The target was an SGNH/GDSL hydrolase family protein from Bacteroidota: MSSYSLLCLGDSYTIGESVEPNENFPKQSVRLLNNDGYDFEAPEIIATTGWTTNELEDALKKSAVKNSFDFVTLLIGVNNQYRGITVEEYKPQFESLLKRAIQLANGQPSRVIVLSIPDWSVTPFAKDLDREKIAQQINSYNEVNQQLALEHHVNYIDITTSTREAISDLSLVAADGLHPSAKEYAKWAEKIYLAIKGQLQ

The starting minibinder was: MLLDPRVSRADADDIEKTSDGDVLETFDVELDGVEYRVRILFDKRGNLIIAYAERIADGKRVPAQAIRPDPDDPDEIEVFVQED

In silico complex, binder last:
């Protein structure tokens, strides 16, 4: 008779920088599930704008989060790329977080969802930067987080391809010219909803 | 133990399209003498979203993952099934 719980771990792309809190993908995902007759609590979010893998891990160590959740999402690494942290350094840091996420999913890898990191090179914020280099670096981080998700038997959702549509559709970008709009987050939430629904059936 | 068959989207045993254009494709596969029903969800643009599976003999849900291993062959899917 208990409600299902969702924990979402990440950074600005999880907390929903530049959109209303009810428009971020965690809140939108739970709304889709509950509209379909599931009973989810409001999502718990451990995410802050600007966090790298290490900063998220430090916050988890200090958090009062409960011991387990029915589902856990992990979306982290854009700020590692932005700060020039190497893929070689990112890999073990991401793996440590992934193992923590599995623990928080009551030891069940099938209840963990890794989201690929967004490609911010397509946004107006990057208009004067080397967009091709940023996109290639994002790909290299996603090769690592996808490899790790596969090795640990965790679900992997590609949201990166969806974010690239912003090159030709600015309605997918929030007013700050960098972060996704509510409309883009809705596309991620739909994928998360379908993945969670699939695990529950 | 991870089980790792390759399937082709051309060989799907069932295809279900939602009103939103998402596509759920079903593949009945045999791995080491055990038959699994694998379902792979693609979005309306053809992106692979998630896979899940069940053992056909008893309907037991088993974890599964899917990837496209060859960028030059978008119909080729590699499936991983995890037995507990």
């Amino acid at each position: 008779m208990s409600s299902y719980s969702l924990l979402c771990l990440g950074d600005s792309y999880t907390i929903g920088e530049s959109v209303e809190p009810n428009e971020n993908f965690p809140k939108q995902s739970v709304r889709l599930l509950n509209n379909d007759g599931y009973d989810f609590e409001a999502p718990e979010i451990i995410a802050t704008t600007g966090w790298t893998t290490n900063e998220l891990e430090d916050a988890l160590k200090k958090s009062a989060v409960k011991n387990s959740f029915d589902f856990v999402t992990l979306l982290i690494g854009v700020n590692n790329q932005y700060r020039g942290i190497t893929v070689e350094e990112y890999k073990p840091q991401f793996e440590s977080l992934l193992k923590r996420a599995i623990q928080l999913a009551n030891g069940q890898p099938s209840r963990v969802i890794v989201l690929s990191i967004p490609d911010w090179s397509v946004t107006p914020f990057a208009k004067d930067l080397d967009r091709e280099k940023i996109a290639q670096q994002i790909n290299s981080y996603n090769e690592v987080n996808q490899q790790l998700a596969l090795e640990h038997h965790v679900n992997y959702i590609d949201i990166t391809t969806s974010t690239r549509e912003a090159i030709s559709d600015l309605s997918l970008v929030a007013a700050d010219g960098l972060h996704p709009s509510a409309k883009e987050y809705a596309k991620w939430a739909e994928k998360i909803y379908l993945a969670i629904k699939g695990q529950l059936q | 133990m991870l089980l790792d068959p390759r399937v082709s989207r051309a060989d799907a045993d069932d295809i279900e399209k939602t009103s939103d254009g998402d596509v759920l494709e079903t593949f009945d596969v045999e791995l080491d003498g055990v038959e699994y029903r694998v379902r792979i969800l693609f979005d309306k643009r053809g992106n692979l979203i998630i896979a899940y599976a069940e053992r056909i003999a008893d309907g037991k849900r088993v974890p599964a993952q899917a990837i496209r291993p060859d960028p030059d062959d978008p119909d080729e899917i590699e499936v991983f099934v995890q037995e507990d």

All structures and binding outcomes here were computational predictions, and none was measured experimentally.

The first variant, L2→K/I49→K/R61→P/Q82→M, ranked far lower than the start. In the starting binder, R61 had hydrogen-bonded to the backbone of target G198, Q199 and Q201, while I49 lay against target K191. The variant had no reliable pose, so any explanation was an inference. Proline could not donate those bonds and may have distorted its strand, and K49 would have faced another positive charge.

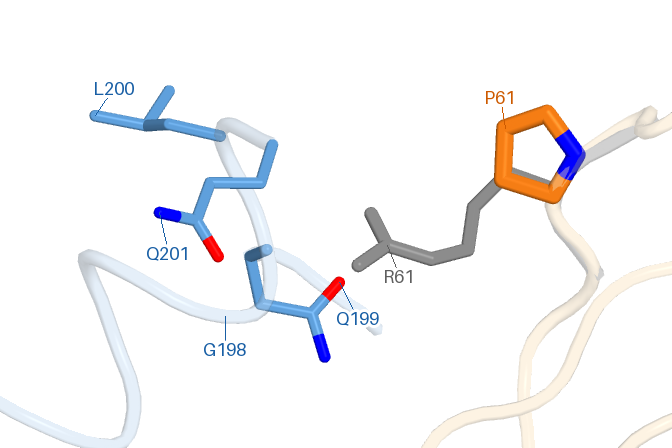
R61→P overlaid on the earlier pose near target G198, Q199, L200 and Q201, with the old side chain gray, the new one orange and target residues blue. Dashes in these pictures mark polar contacts in a single prediction; a bond that most other predictions lack is treated as absent in the text.

S19→M/L48→I/F80→I was predicted to bind far worse than the start. None of the three original residues had touched the target consistently, and the variant could not be placed with confidence, so the contacts left this loss unexplained.

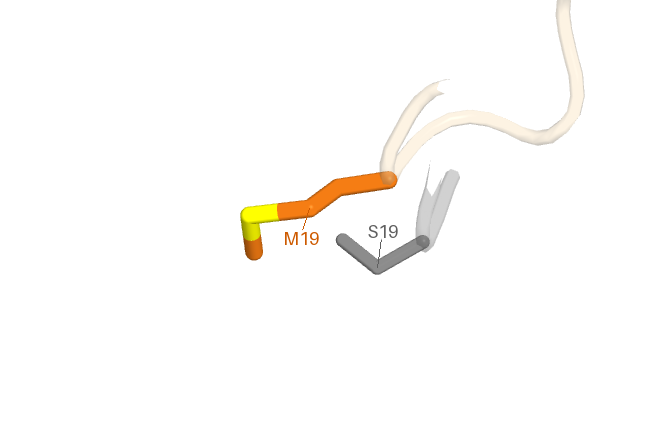
S19→M overlaid on the earlier pose, with no target residue near enough to draw.

D20→L/L41→I/Q65→L gave a large predicted loss and no dependable pose. Removing the binder's negative charge near target E190 was not enough to carry the set. Branching closer to the backbone at position 41 may have spoiled its fit against target L194, or leucine may have suited the site beside target L150 less well than Q65 had.

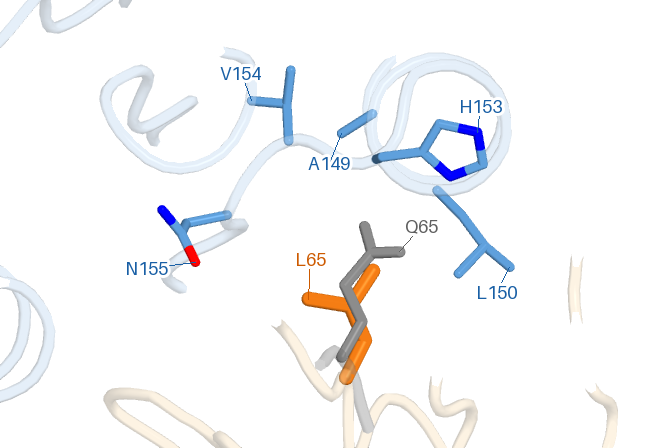
Q65→L on the earlier pose, beside target A149, L150 and H153.

D20→E/R61→D/Q65→D/F80→L ranked far worse than the start, and its placement was uncertain. Glutamate preserved the like charge near target E190, while a short aspartate at binder position 61 could not replace arginine as a donor to the target backbone.

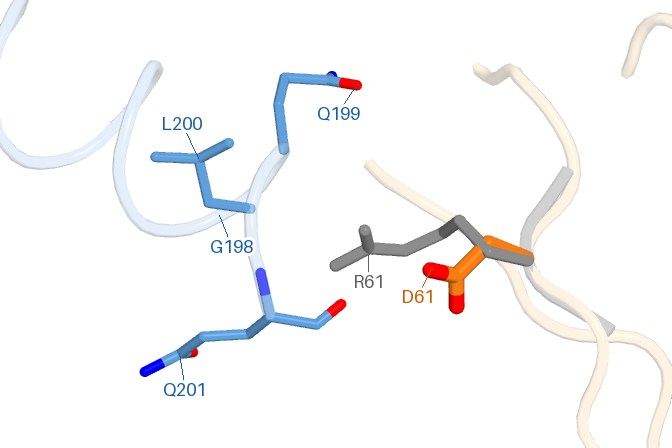
R61→D on the earlier pose, near target G198 through Q201.

With D20→L/I49→S/P63→L, predicted binding was again far worse. No trustworthy complex emerged, but serine would have offered much less nonpolar surface than I49 to the hydrocarbon stem of target K191.

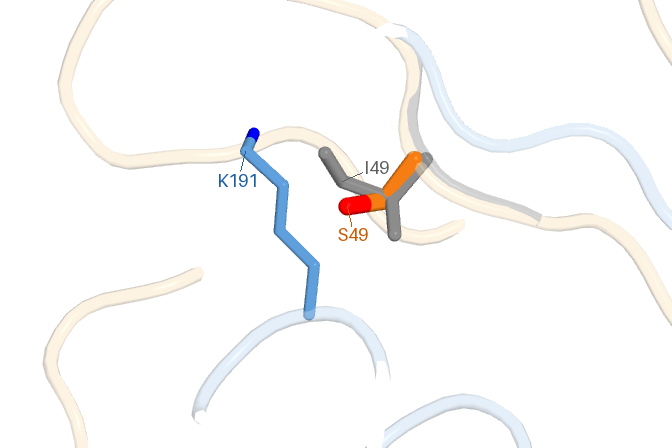
I49→S beside target K191.

L2→V/I49→Y/F80→I was far inferior to the start by the score. Of these binder residues, only I49 had made a steady contact. A bulky ring may have fitted poorly against target K191, though the pose was too uncertain to show it.

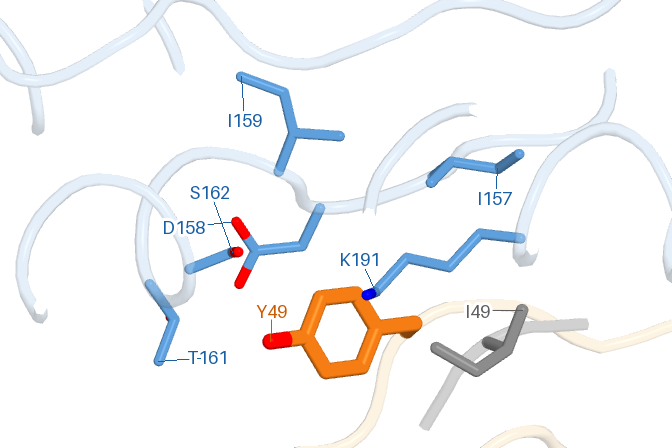
I49→Y among target I157, D158, T161 and K191.

D20→N/I50→M/A64→S ranked far lower and yielded no convincing pose. Binder I50 had rested against target N155, and flexible methionine may have supported that strand less well. Neutralizing binder D20 did not rescue the combination.

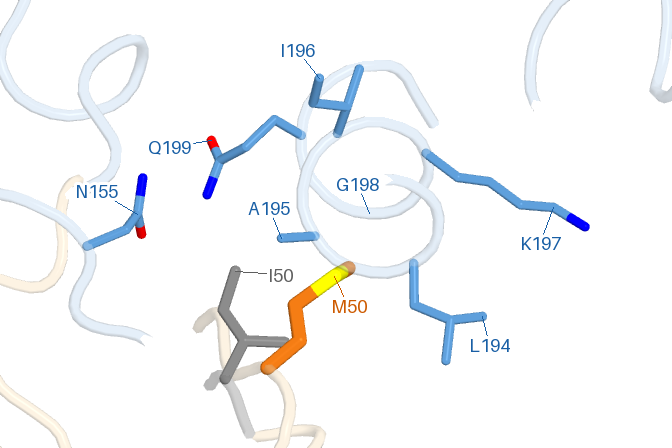
I50→M on the earlier pose, near target N155, L194 and A195.

L2→Y/R45→A/Q65→N/F80→Y produced a large predicted loss. Alanine could not keep binder R45's salt bridge to target E165, and asparagine shortened the side chain that had reached target L150. Without a reliable pose, neither could be singled out.

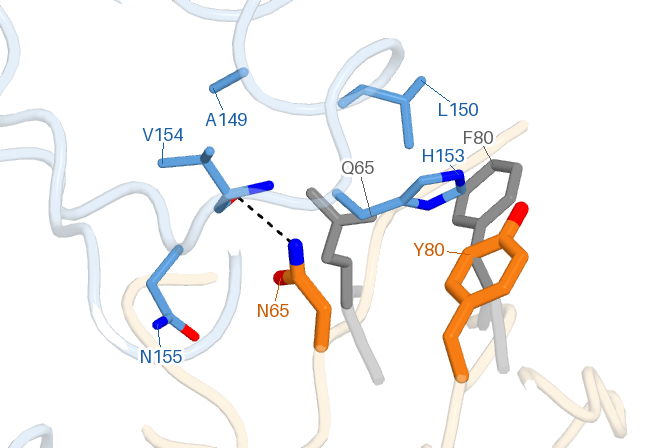
Q65→N and F80→Y near target A149, L150 and H153.

S19→M/I50→F/Q82→M was predicted to bind far better than the start and became the current lead. Where I50 had touched target N155, F50 nestled against target I157, K191, L194 and A195, a largely nonpolar patch between a strand and a helix that plausibly suited a broad aromatic ring. M82 gave up glutamine's hydrogen bond to target H153 but packed against both H153 and L150. The backbone of M19 hydrogen-bonded to target E190.

Elsewhere, binder I49 gained a backbone-to-backbone hydrogen bond with target D158, and binder D20 and N47 settled against target E190 and T161, respectively. Binder R45 lost its salt bridge, which suggested that it was dispensable in this arrangement. F50 offered the most appealing explanation, but no variant isolated it.

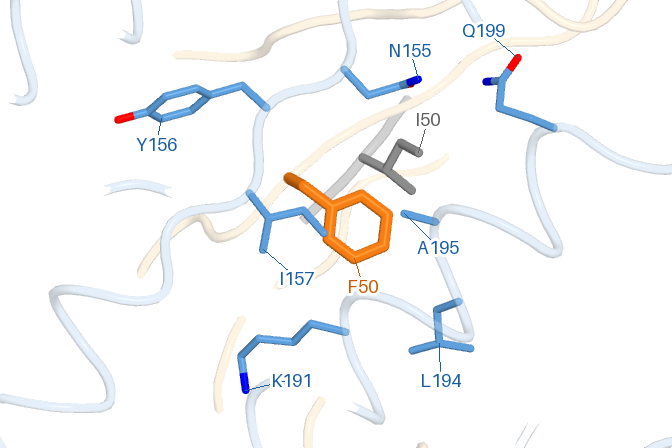
I50→F among target N155, I157, K191, L194 and A195.

Built on that lead, I49→N/F50→V/Y52→Q/P63→N ranked far lower and could not be positioned reliably. Valine was probably too small to span the patch covered by F50. The asparagines also replaced nonpolar binder residues: I49 against target K191, and P63, which in the lead lay against target S110, H153 and N155.

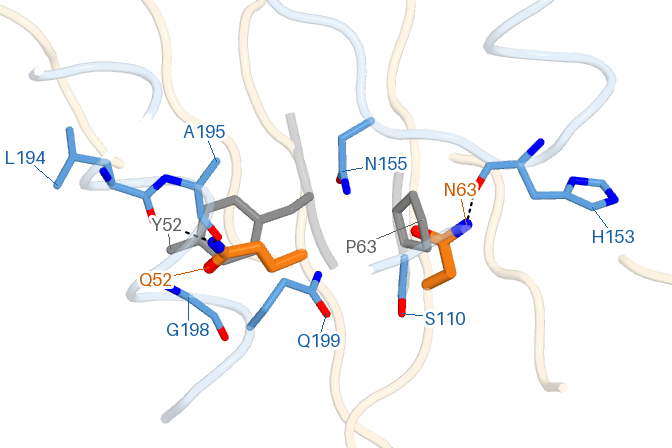
P63→N and Y52→Q near target S110, H153, N155 and G198.

I49→V/R61→K/P63→G ranked worse than the current lead. V49 kept both the backbone bond to target D158 and the packing against K191. K61 bonded to the backbone of target Q201, whereas arginine had reached G198 and L200. G63 only grazed the target, so lost proline packing and a looser backbone may have contributed, along with the altered bonding at position 61.

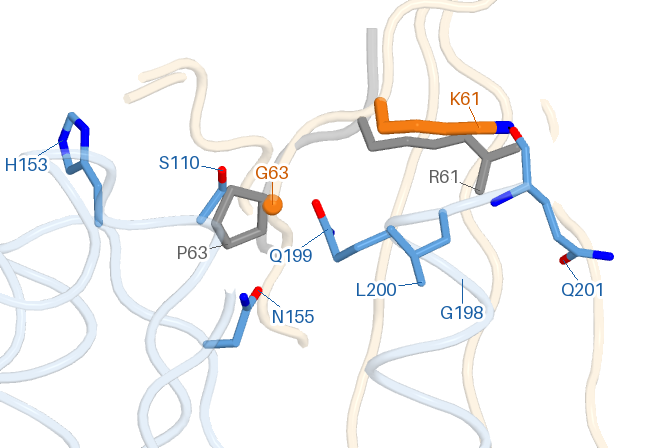
R61→K and P63→G near target S110, H153, N155 and G198 through Q201.

M19→D/P63→L/D84→E brought a large predicted loss. D19 no longer held target E190, and neighboring binder D20 lost its hydrogen bond and packing there too. Adding an acid to an already acidic loop probably pushed it away from that glutamate. L63 still touched proline's former partners, plus target V154, while E84 exchanged a hydrogen bond to target H153 for a glancing contact with P109.

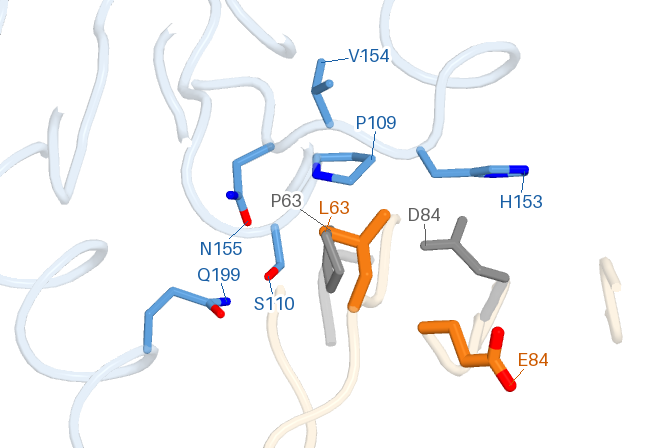
P63→L and D84→E near target P109, S110, H153 and N155.

L48→V/F50→Y/Q65→V was far inferior to the lead by the score, with no credible pose. Tyrosine may have forced a hydroxyl into the nonpolar patch. Valine also could not reproduce binder Q65's hydrogen bonds to the side chain and backbone of target Q146.

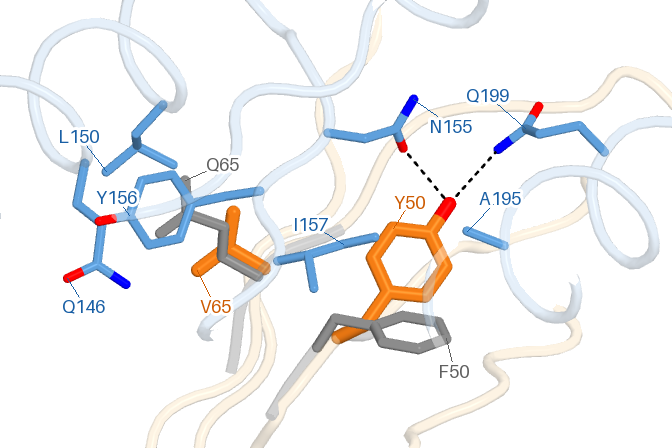
F50→Y and Q65→V near target Q146, L150, I157 and A195.

D20→R/L48→Y/F50→I was predicted to bind far worse, and its pose was unresolved. Although arginine offered a charge complementary to target E190, it may have been too large for that loop. Returning binder position 50 to isoleucine also removed the aromatic ring.

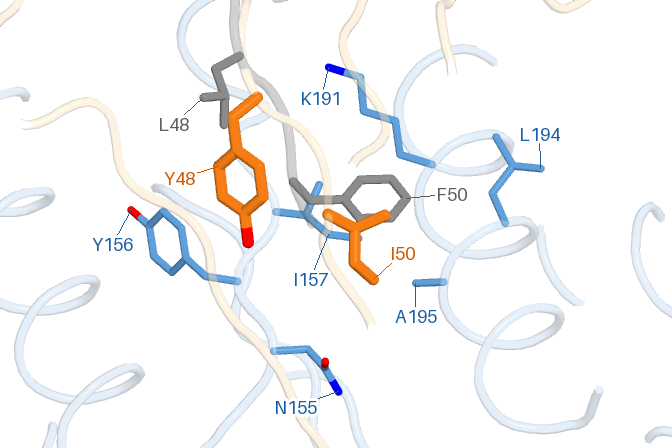
F50→I and L48→Y near target I157, K191, L194 and A195.

L48→A/G59→A/F80→I ranked about level with the current lead and was not carried forward. Binder positions 48 and 59 only brushed target D158 and Q201, before and after, and I80 packed against target L150 as phenylalanine had. These sites appeared to tolerate the changes, despite some packing lost elsewhere.

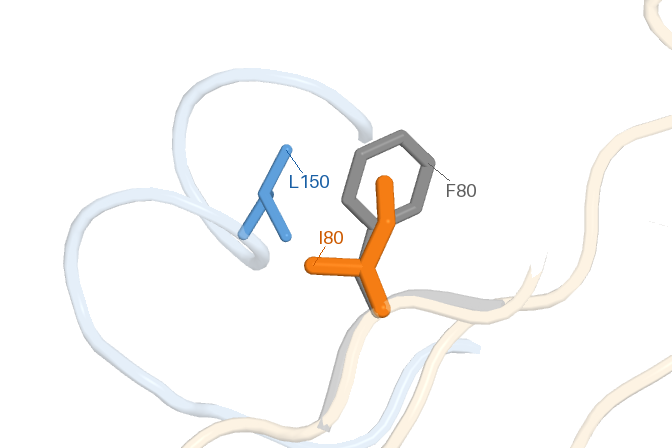
F80→I beside target L150.

K17→E/D20→S/Y52→Q/F80→I ranked higher and became the current lead. S20 kept the backbone bond to target E190 and added a side-chain hydrogen bond, replacing a like charge with a small donor. Whereas Y52 had leaned on target G198, Q52 hydrogen-bonded to target N155 and the backbone of A195. E17 made no steady contact and I80 stayed against target L150, so S20 and Q52 seemed the likeliest contributors, though neither was tested alone. Y52→Q had also appeared in a losing variant, where the accompanying loss of I49, F50 and P63 may have masked any benefit.

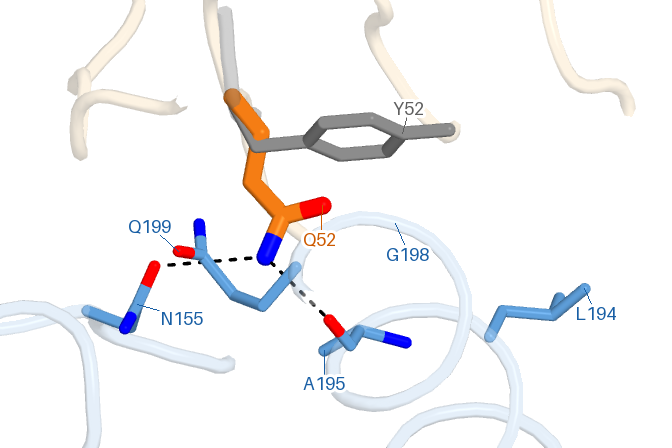
Y52→Q near target N155, A195 and G198.

That variant was the best overall, combining K17→E/S19→M/D20→S/I50→F/Y52→Q/F80→I/Q82→M, and was predicted to bind far better than the start: MLLDPRVSRADADDIEETMSGDVLETFDVELDGVEYRVRILFDKRGNLIFAQAERIADGKRVPAQAIRPDPDDPDEIEVIVMED

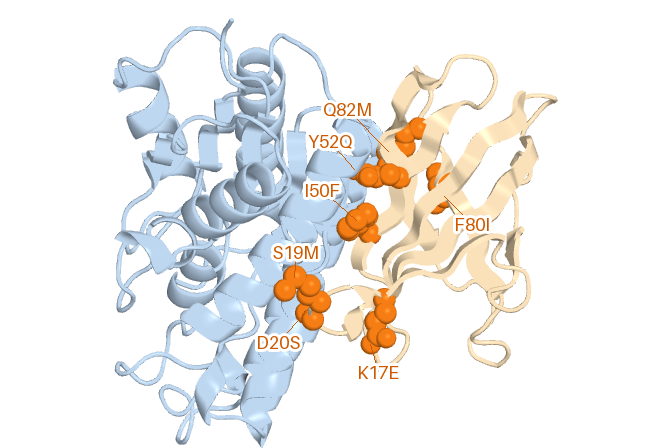
The final complex, with the target pale blue, the binder pale orange and side chains that differ from the start as orange spheres.

Taken together, the predictions favored phenylalanine at binder position 50 against target I157, L194 and A195. Beside it, they favored a branched nonpolar residue at 49, packing on target K191 and pairing its backbone with D158, and an amide at 52 linking target N155 and A195. Near target E190, the preferred binder loop carried uncharged M19 and a small hydrogen-bond donor at 20. The rest of the interface drew on binder R61 reaching the target's C-terminal backbone, compact P63 against target S110, H153 and N155, Q65 bonding to target Q146, and nonpolar side chains at 80 and 82 over target L150.

The predictions disfavored variants with an extra acid at binder position 19, an aliphatic or hydroxyl-bearing residue at 50, a polar or bulky one at 49, or replacements for R61, P63 or Q65. Because the mutations always came in groups, each of these preferences remained an inference from combinations.